The target was a helix-turn-helix domain-containing protein from Streptomyces.

Target sequence: MAIASLSPAGPVDDLVTIDEALAFLDQSGHGVSKTTLNRWIARHHIAVTRRGRKNRVSMSDLLIAQRDEMDRMTAG

Starting antibody Fv, numbered sequentially along each chain: VH: DVKLQESGGGLVQPGGSLKLSCAASGFTVNDYDMSWVRQTPEKRLEWVAYIRSGSTVTYYPDTVKGRFTISRDNAKNTLYLQMNSLKEDTAMYYCARSIDEGRRYIFMAVWGAGTTVTVSS VL: DIQMTQSPSSLSASLGGKVTITCKASQDVFKLLAWYQHKPGKGPRLLIHYGSTLQPGIPSRFSGSGSGRDYSFSISNLEPEDIATYYCLQDVFSQTFGGGTKLEIK

This is the structural model for those sequences.
Amino acid sequence: MAIASLSPAGPVDDLVTIDEALAFLDQSGHGVSKTTLNRWIARHHIAVTRRGRKNRVSMSDLLIAQRDEMDRMTAG
Amino acid sequence: DVKLQESGGGLVQPGGSLKLSCAASGFTVNDYDMSWVRQTPEKRLEWVAYIRSGSTVTYYPDTVKGRFTISRDNAKNTLYLQMNSLKEDTAMYYCARSIDEGRRYIFMAVWGAGTTVTVSS
Amino acid sequence: DIQMTQSPSSLSASLGGKVTITCKASQDVFKLLAWYQHKPGKGPRLLIHYGSTLQPGIPSRFSGSGSGRDYSFSISNLEPEDIATYYCLQDVFSQTFGGGTKLEIK
Repeated sequence: MAIASLSPAGPVDDLVTIDEALAFLDQSGHGVSKTTLNRWIARHHIAVTRRGRKNRVSMSDLLIAQRDEMDRMTAG
Repeated sequence: DVKLQESGGGLVQPGGSLKLSCAASGFTVNDYDMSWVRQTPEKRLEWVAYIRSGSTVTYYPDTVKGRFTISRDNAKNTLYLQMNSLKEDTAMYYCARSIDEGRRYIFMAVWGAGTTVTVSS
Repeated sequence: DIQMTQSPSSLSASLGGKVTITCKASQDVFKLLAWYQHKPGKGPRLLIHYGSTLQPGIPSRFSGSGSGRDYSFSISNLEPEDIATYYCLQDVFSQTFGGGTKLEIK
């Protein structure tokens, strides 16, 4: 009988700095201004984690928010 | 309890139209993000339509954009897929509901058993 | 759009054994990745979402892991009911399924 592992691997967290998030969005063809990104963080209540001297947010939370924000821009 | 039932599949000629229905029970369709996903004869799964909870916002992949229209009838608690100009669209069509009410999770947690569409000359 | 490469396309394994299926994305998907089980005559069944979060009601012998572009899905202690085709799904800017893995048990 094999020993089952139920623990998910402890993946690297998806926290990114604001500049890293901006770079990823820009490289993916979905670039926005820092002002716009900070507005998304506030509107969607995305948790901000300070690590070192920089604020960080979950990239997956940002991507989910970006999806809703694109809906607002394309709502017809 | 929570259930989705697709209907309206059948045999249709190229260039034809067909409207699929998805009756929901145990939850309110308007409260969830809803999708249509198809499985091709090659056993590939392809998303083909999405509608946002509580709104008219819809999305489609390029393969069906302009030909397919997702909609819902809140009074009947039913989701629809209008398919026009049919061509390489033979597949089993599933309707699907998101994981949670009001959340922007697009992972589909509740699925119907599907309805078959065959496009044949 | 993000391409998903799922491997292997098919595999056979013994009851009580363990199998692992992988999906590789063409770019980082930040754990916006799910795993589905599909049996003929039924709709797909969500097993795992957000890379590793087990859906309620799914047995703990199913697991998912990974980050970035590289994701793995495993079934331990294989049972006859696990005969199915398995798919990954990524959902960063659009929805793309992997090509599927057909699992047979000998």

All structures and changes in binding described here were computed, and none was confirmed by measurement.

## Candidate 1: VL D28S

With VL D28S, the binder was predicted to bind the target much as before. VL Asp28, in CDR-L1, only grazed target Phe24, and serine did the same, so removing the charge changed little at the interface. The starting design remained the best design so far.

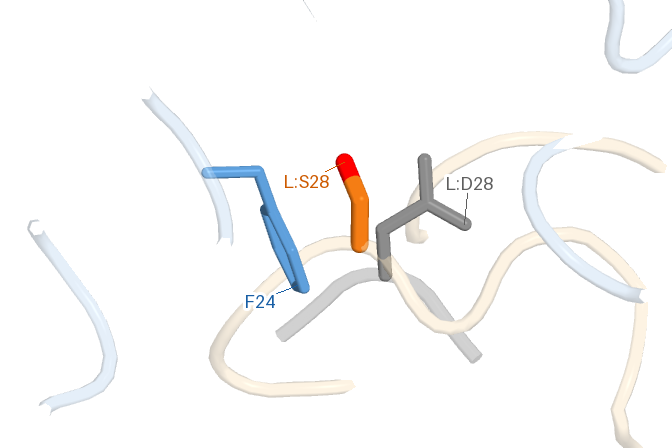
VL D28S beside target Phe24, with the old side chain in gray, the new one in orange and the target in blue. Only one of the repeated predictions is pictured each time, with dashes for its possible hydrogen bonds; the text counts only contacts that most of the models share.

## Candidate 2: VH Y105L + I106R

Modeling suggested that, upon VH Y105L + I106R, the binder gained affinity. In CDR-H3, Tyr105 had made no stable contact, whereas leucine settled against target Ile64, a natural aliphatic pairing. VH Arg106 lay against target Arg67 as isoleucine had, despite bringing like charges together.

Nearby, VH Arg103 gained a hydrogen bond to target Ser60, a salt bridge to Asp61 and contact with Ile64. The benefit may have come from a better-seated loop, and neither substitution could be credited alone. Both were carried forward.

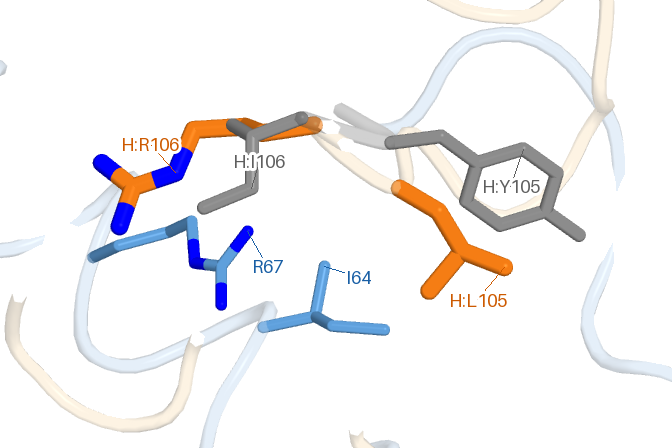
VH Y105L + I106R with target Ile64 and Arg67, the old binder superposed on the new pose.

## Candidate 3: VL F30L + L32S

The predicted effect of VL F30L + L32S on binding, judged against the best design so far, was a large reduction. In CDR-L1, Phe30 had covered target Phe24, Met59 and Leu63, while VL Leu32 had rested on target Ser60 and Leu63. The variant could not be placed reliably, so its contacts were unknown. A smaller side chain at one position and a polar one at the other probably left this hydrophobic patch poorly covered. The pair was dropped.

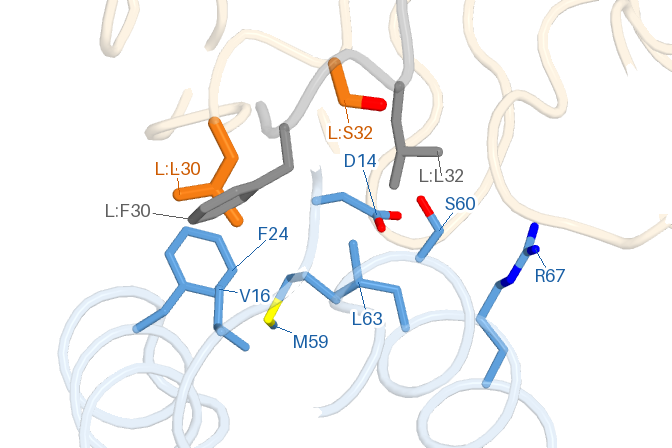
VL F30L + L32S with target residues including Phe24, Met59, Ser60 and Leu63.

## Candidate 4: VH S53G

Once VH S53G was made, the binder was expected to grip the target about as tightly as the best design so far. Neither serine nor glycine at this CDR-H2 position held a lasting contact. A hydrogen bond from VH Tyr59 to target Asp71 disappeared at no evident cost. Serine was kept.

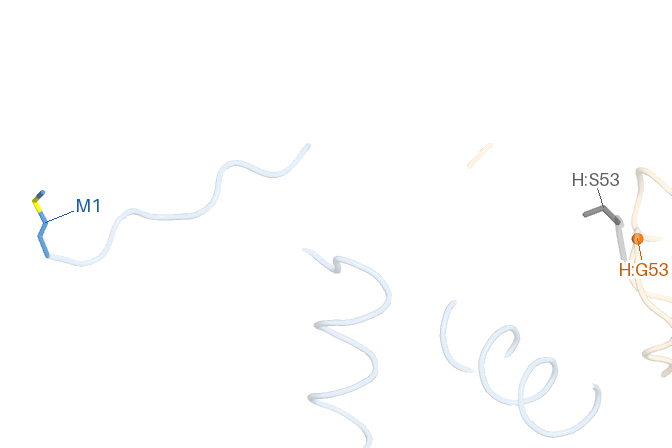
VH S53G with target Met1.

## Candidate 5: VH R104Y + VL V92W

Applied to this binder, VH R104Y + VL V92W was predicted to be severely detrimental. VH Arg104 had formed a salt bridge with target Asp68. VL Val92, in CDR-L3, had touched target Leu63 and hydrogen-bonded through its backbone to target Arg67. Tyrosine could not supply the charge, and tryptophan may have been too bulky, but with no dependable model of the complex the blame could not be divided. Neither was kept.

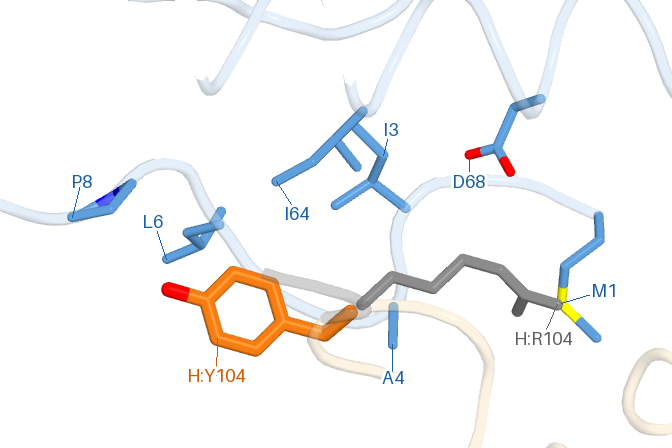
VH R104Y with target residues including Ile64 and Asp68, the variant superposed on the earlier design's pose.

## Candidate 6: VL D28S with the altered CDR-H3

When the binder carried VL D28S alongside the substitutions of candidate 2, its computed affinity rose. The serine still only brushed the target, now at Gly10 and Val12 as well as Phe24. Elsewhere, VH Arg104 gained a backbone hydrogen bond to target Arg67, and VL Arg69 met target Ala9. Hydrogen bonds from VH Arg103 to target Ser60 and from VL Tyr50 to target Asp14 were lost.

The serine's own contacts did not explain the gain. Since the same substitution had been neutral earlier, its value apparently depended on how the rest of the binder sat. It was carried forward.

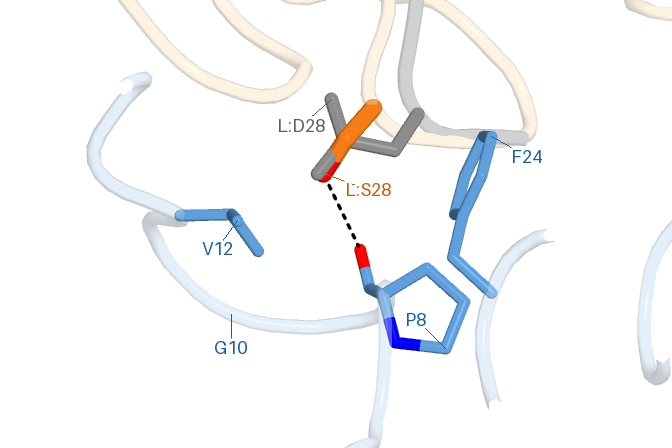
VL D28S with target Pro8, Gly10, Val12 and Phe24.

## Candidate 7: VL G51L

With VL G51L in place, the binder was predicted to bind more tightly. Glycine at this CDR-L2 position had made no consistent contact, while leucine reached target Val12, plausibly burying more nonpolar surface. VL Phe30 also picked up target Leu63, and the backbone of VL Lys31 hydrogen-bonded to target Ser60 as VL Tyr50 lost its bond to that residue. This became the best design so far.

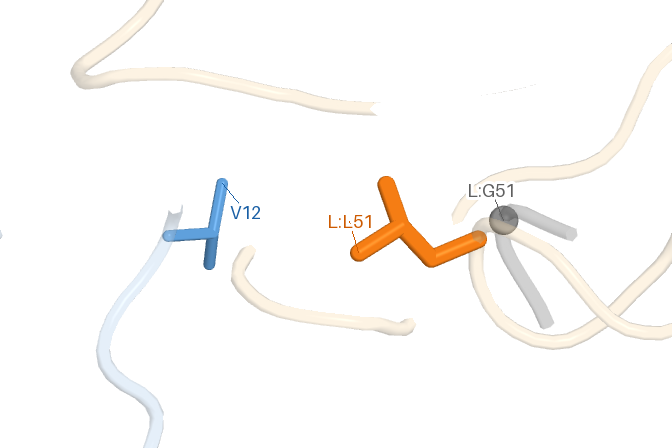
VL G51L with target Val12.

## Candidate 8: VL D91Q + F93I

Modeling suggested that, upon VL D91Q + F93I, the binder lost much of its affinity. In CDR-L3, Asp91 had held target Arg67 by a salt bridge and a backbone hydrogen bond. VL Phe93 had nestled among target Phe24, Leu25, Ser28, His30, Leu63 and Gln66. No trustworthy binding mode emerged for the variant. Losing the negative charge, the broad aromatic ring or both could have been responsible, and the pair was discarded.

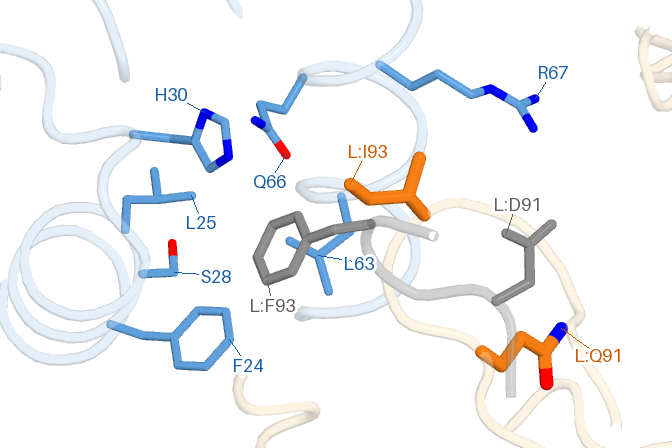
VL D91Q + F93I with target Phe24, Leu25, Ser28, His30, Leu63, Gln66 and Arg67.

## Candidate 9: VL F30Y + D91Y

Judged against the best design so far, the computed effect of VL F30Y + D91Y was a steep reduction in binding. VL Tyr30 kept target Phe24 and Met59 but exchanged Leu63 for Asp14. VL Tyr91 lost both the salt bridge and the backbone bond to target Arg67.

Other contacts shifted, and a new salt bridge from VH Arg106 to target Asp71 did not compensate. Both candidates lacking VL Asp91 had now fared badly, which pointed to its charge, although each carried a second substitution. This pair was also rejected.

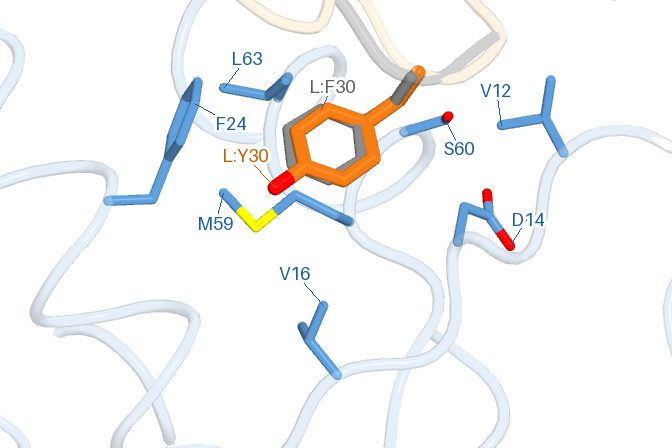
VL F30Y with target residues including Asp14, Phe24, Met59 and Leu63.

## Candidate 10: VH R104T + VL Q95M

Once VH R104T + VL Q95M was made, the binder was expected to grip more tightly than the best design so far. VH Thr104 replaced the salt bridge to target Asp68 with a hydrogen bond, kept the backbone bond to target Arg67 and now also leaned against that arginine. VL residue 95 had no steady contact in either form, while VL Val92 regained its backbone bond to target Arg67.

A short polar side chain thus seemed sufficient at VH 104, though the methionine may have helped indirectly. Both substitutions were carried forward.

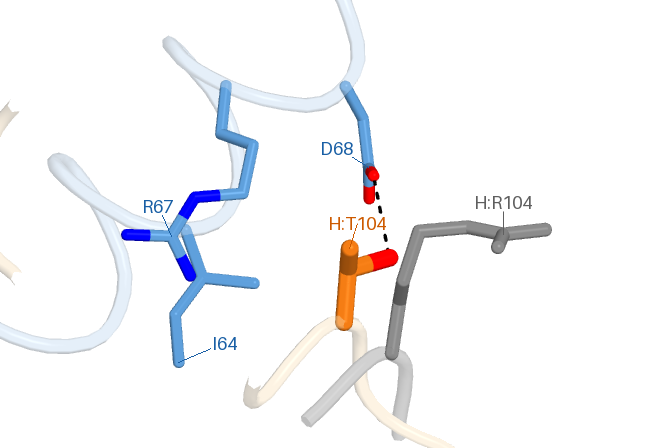
VH R104T with target Ile64, Arg67 and Asp68.

## Candidate 11: VH A109G + VL L33F

Applied to this binder, VH A109G + VL L33F was predicted to be neutral. Neither position, in CDR-H3 and CDR-L1 respectively, engaged the target steadily before or after. VL Leu32 slipped off target Ser60 without an apparent penalty. The pair was not taken up.

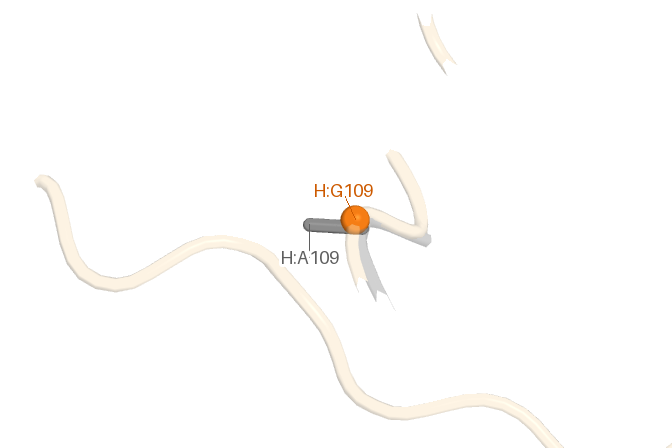
VH A109G, with no target residue near enough to be drawn.

## Candidate 12: VL V92W

When the binder carried VL V92W, its modeled affinity fell. Tryptophan preserved valine's contacts with target Leu63 and Arg67 and also reached target Ser28. However, VL Gln27 lost its hydrogen bond to that serine, VL Phe30 left target Leu63, and VL Leu32 left target Ser60. The large ring seemed to win its extra contact at the expense of CDR-L1, which may also have contributed to the result of candidate 5. Valine stayed.

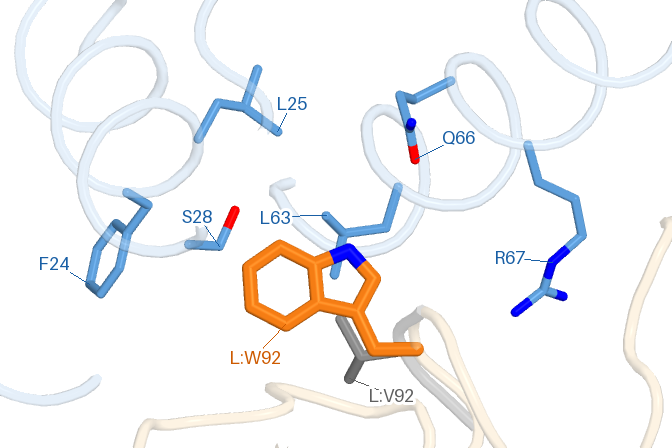
VL V92W with target residues including Ser28, Leu63 and Arg67.

## Candidate 13: VH I99S + L105Y

With VH I99S + L105Y, the binder was predicted to bind far more loosely. VH residue 99 made no stable contact either way, and the restored tyrosine touched target Ile64 as leucine had. The losses fell on their neighbors: VH Arg103 came away from target Ile64, and VH Thr104 lost its packing against target Arg67 and its hydrogen bond to Asp68. Either substitution could have altered the shape of CDR-H3, and neither was kept.

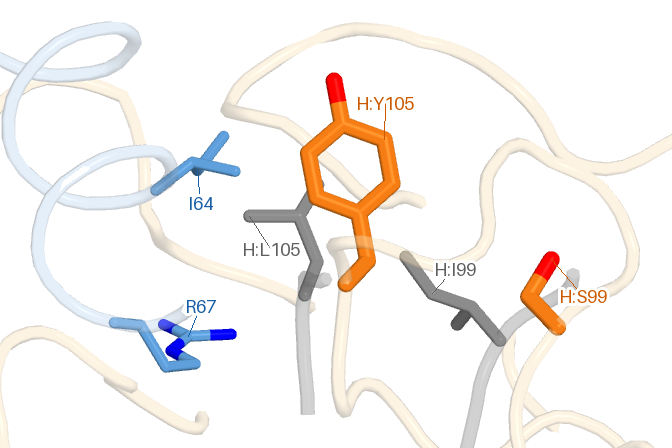
VH I99S + L105Y with target Ile64 and Arg67.

## Candidate 14: VH R52M

Modeling suggested that, upon VH R52M, the binder lost affinity. From CDR-H2, Arg52 had formed salt bridges with target Asp68 and Asp71. Methionine still lay against Asp71 but offered no charge to either carboxylate, the likeliest cause of the loss. VL Gln27 and VL Ser28 gained contacts with target Ala9, while VL Gln27 released target Ser28 and VL Leu51 released target Val12. Arginine was retained.

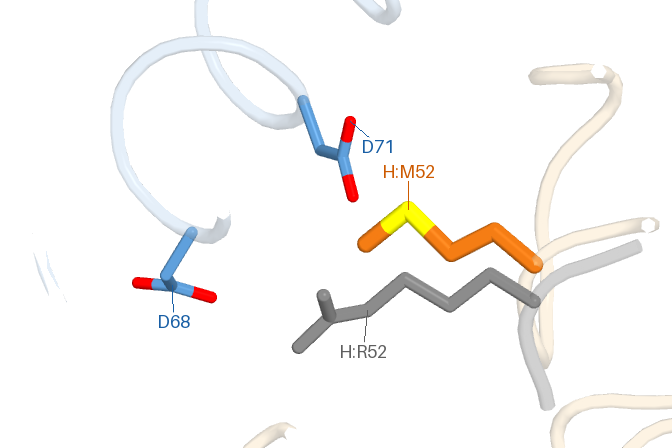
VH R52M with target Asp68 and Asp71.

## Candidate 15: VL S28F

The predicted effect of VL S28F, judged against the best design so far, was neutral. For all its size, phenylalanine only skimmed target Phe24, as serine had. VL Gln27 traded its hydrogen bond to target Ser28 for contact with Phe24, and VL Phe30 reached target Leu6, with no net benefit. The substitution was not carried forward.

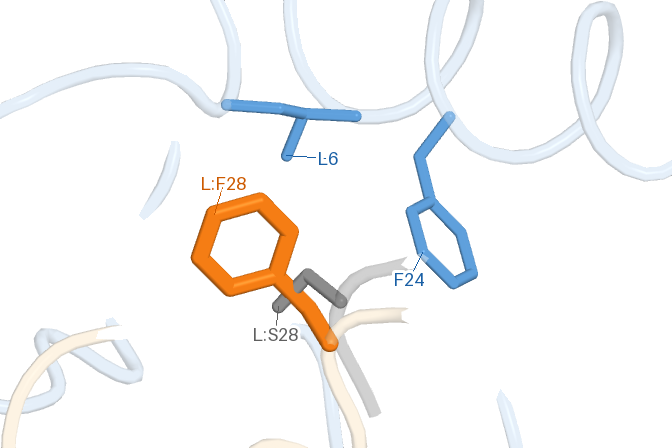
VL S28F with target Leu6 and Phe24.

## The best design and what the predictions favored

The best design overall was candidate 10, predicted to bind far better than the start. It carried VH R104T + Y105L + I106R and VL D28S + G51L + Q95M, and its interface was modeled with confidence.

Final sequence: VH: DVKLQESGGGLVQPGGSLKLSCAASGFTVNDYDMSWVRQTPEKRLEWVAYIRSGSTVTYYPDTVKGRFTISRDNAKNTLYLQMNSLKEDTAMYYCARSIDEGRTLRFMAVWGAGTTVTVSS VL: DIQMTQSPSSLSASLGGKVTITCKASQSVFKLLAWYQHKPGKGPRLLIHYLSTLQPGIPSRFSGSGSGRDYSFSISNLEPEDIATYYCLQDVFSMTFGGGTKLEIK

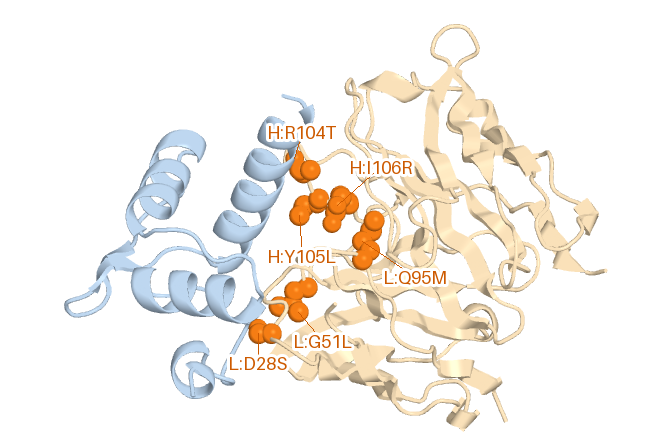
The whole final complex, with the target in pale blue, the binder in pale orange and side chains that differ from the start as orange spheres.

The predictions favored nonpolar cover for the target's helical patch around Phe24, Met59 and Leu63, supplied by aromatic VL Phe30 and Phe93 and aliphatic VL Leu32 and Val92. Leucines at VL 51 and VH 105 extended that cover to target Val12 and Ile64. Along the charged stretch of helix, they favored an acid at VL 91 opposite target Arg67 and an arginine at VH 52 opposite target Asp68 and Asp71. At VH 104, a hydrogen-bonding threonine served without any charge, while peripheral VL 28 accepted serine or phenylalanine alike.

They disfavored tryptophan's bulk at VL 92 and loss of the charge at VH 52. On the less direct evidence of paired substitutions, they also argued against shrinking the hydrophobic side chains at VL 30, 32 and 93, replacing VL Asp91, or disturbing the way CDR-H3 lay against target Ile64, Arg67 and Asp68.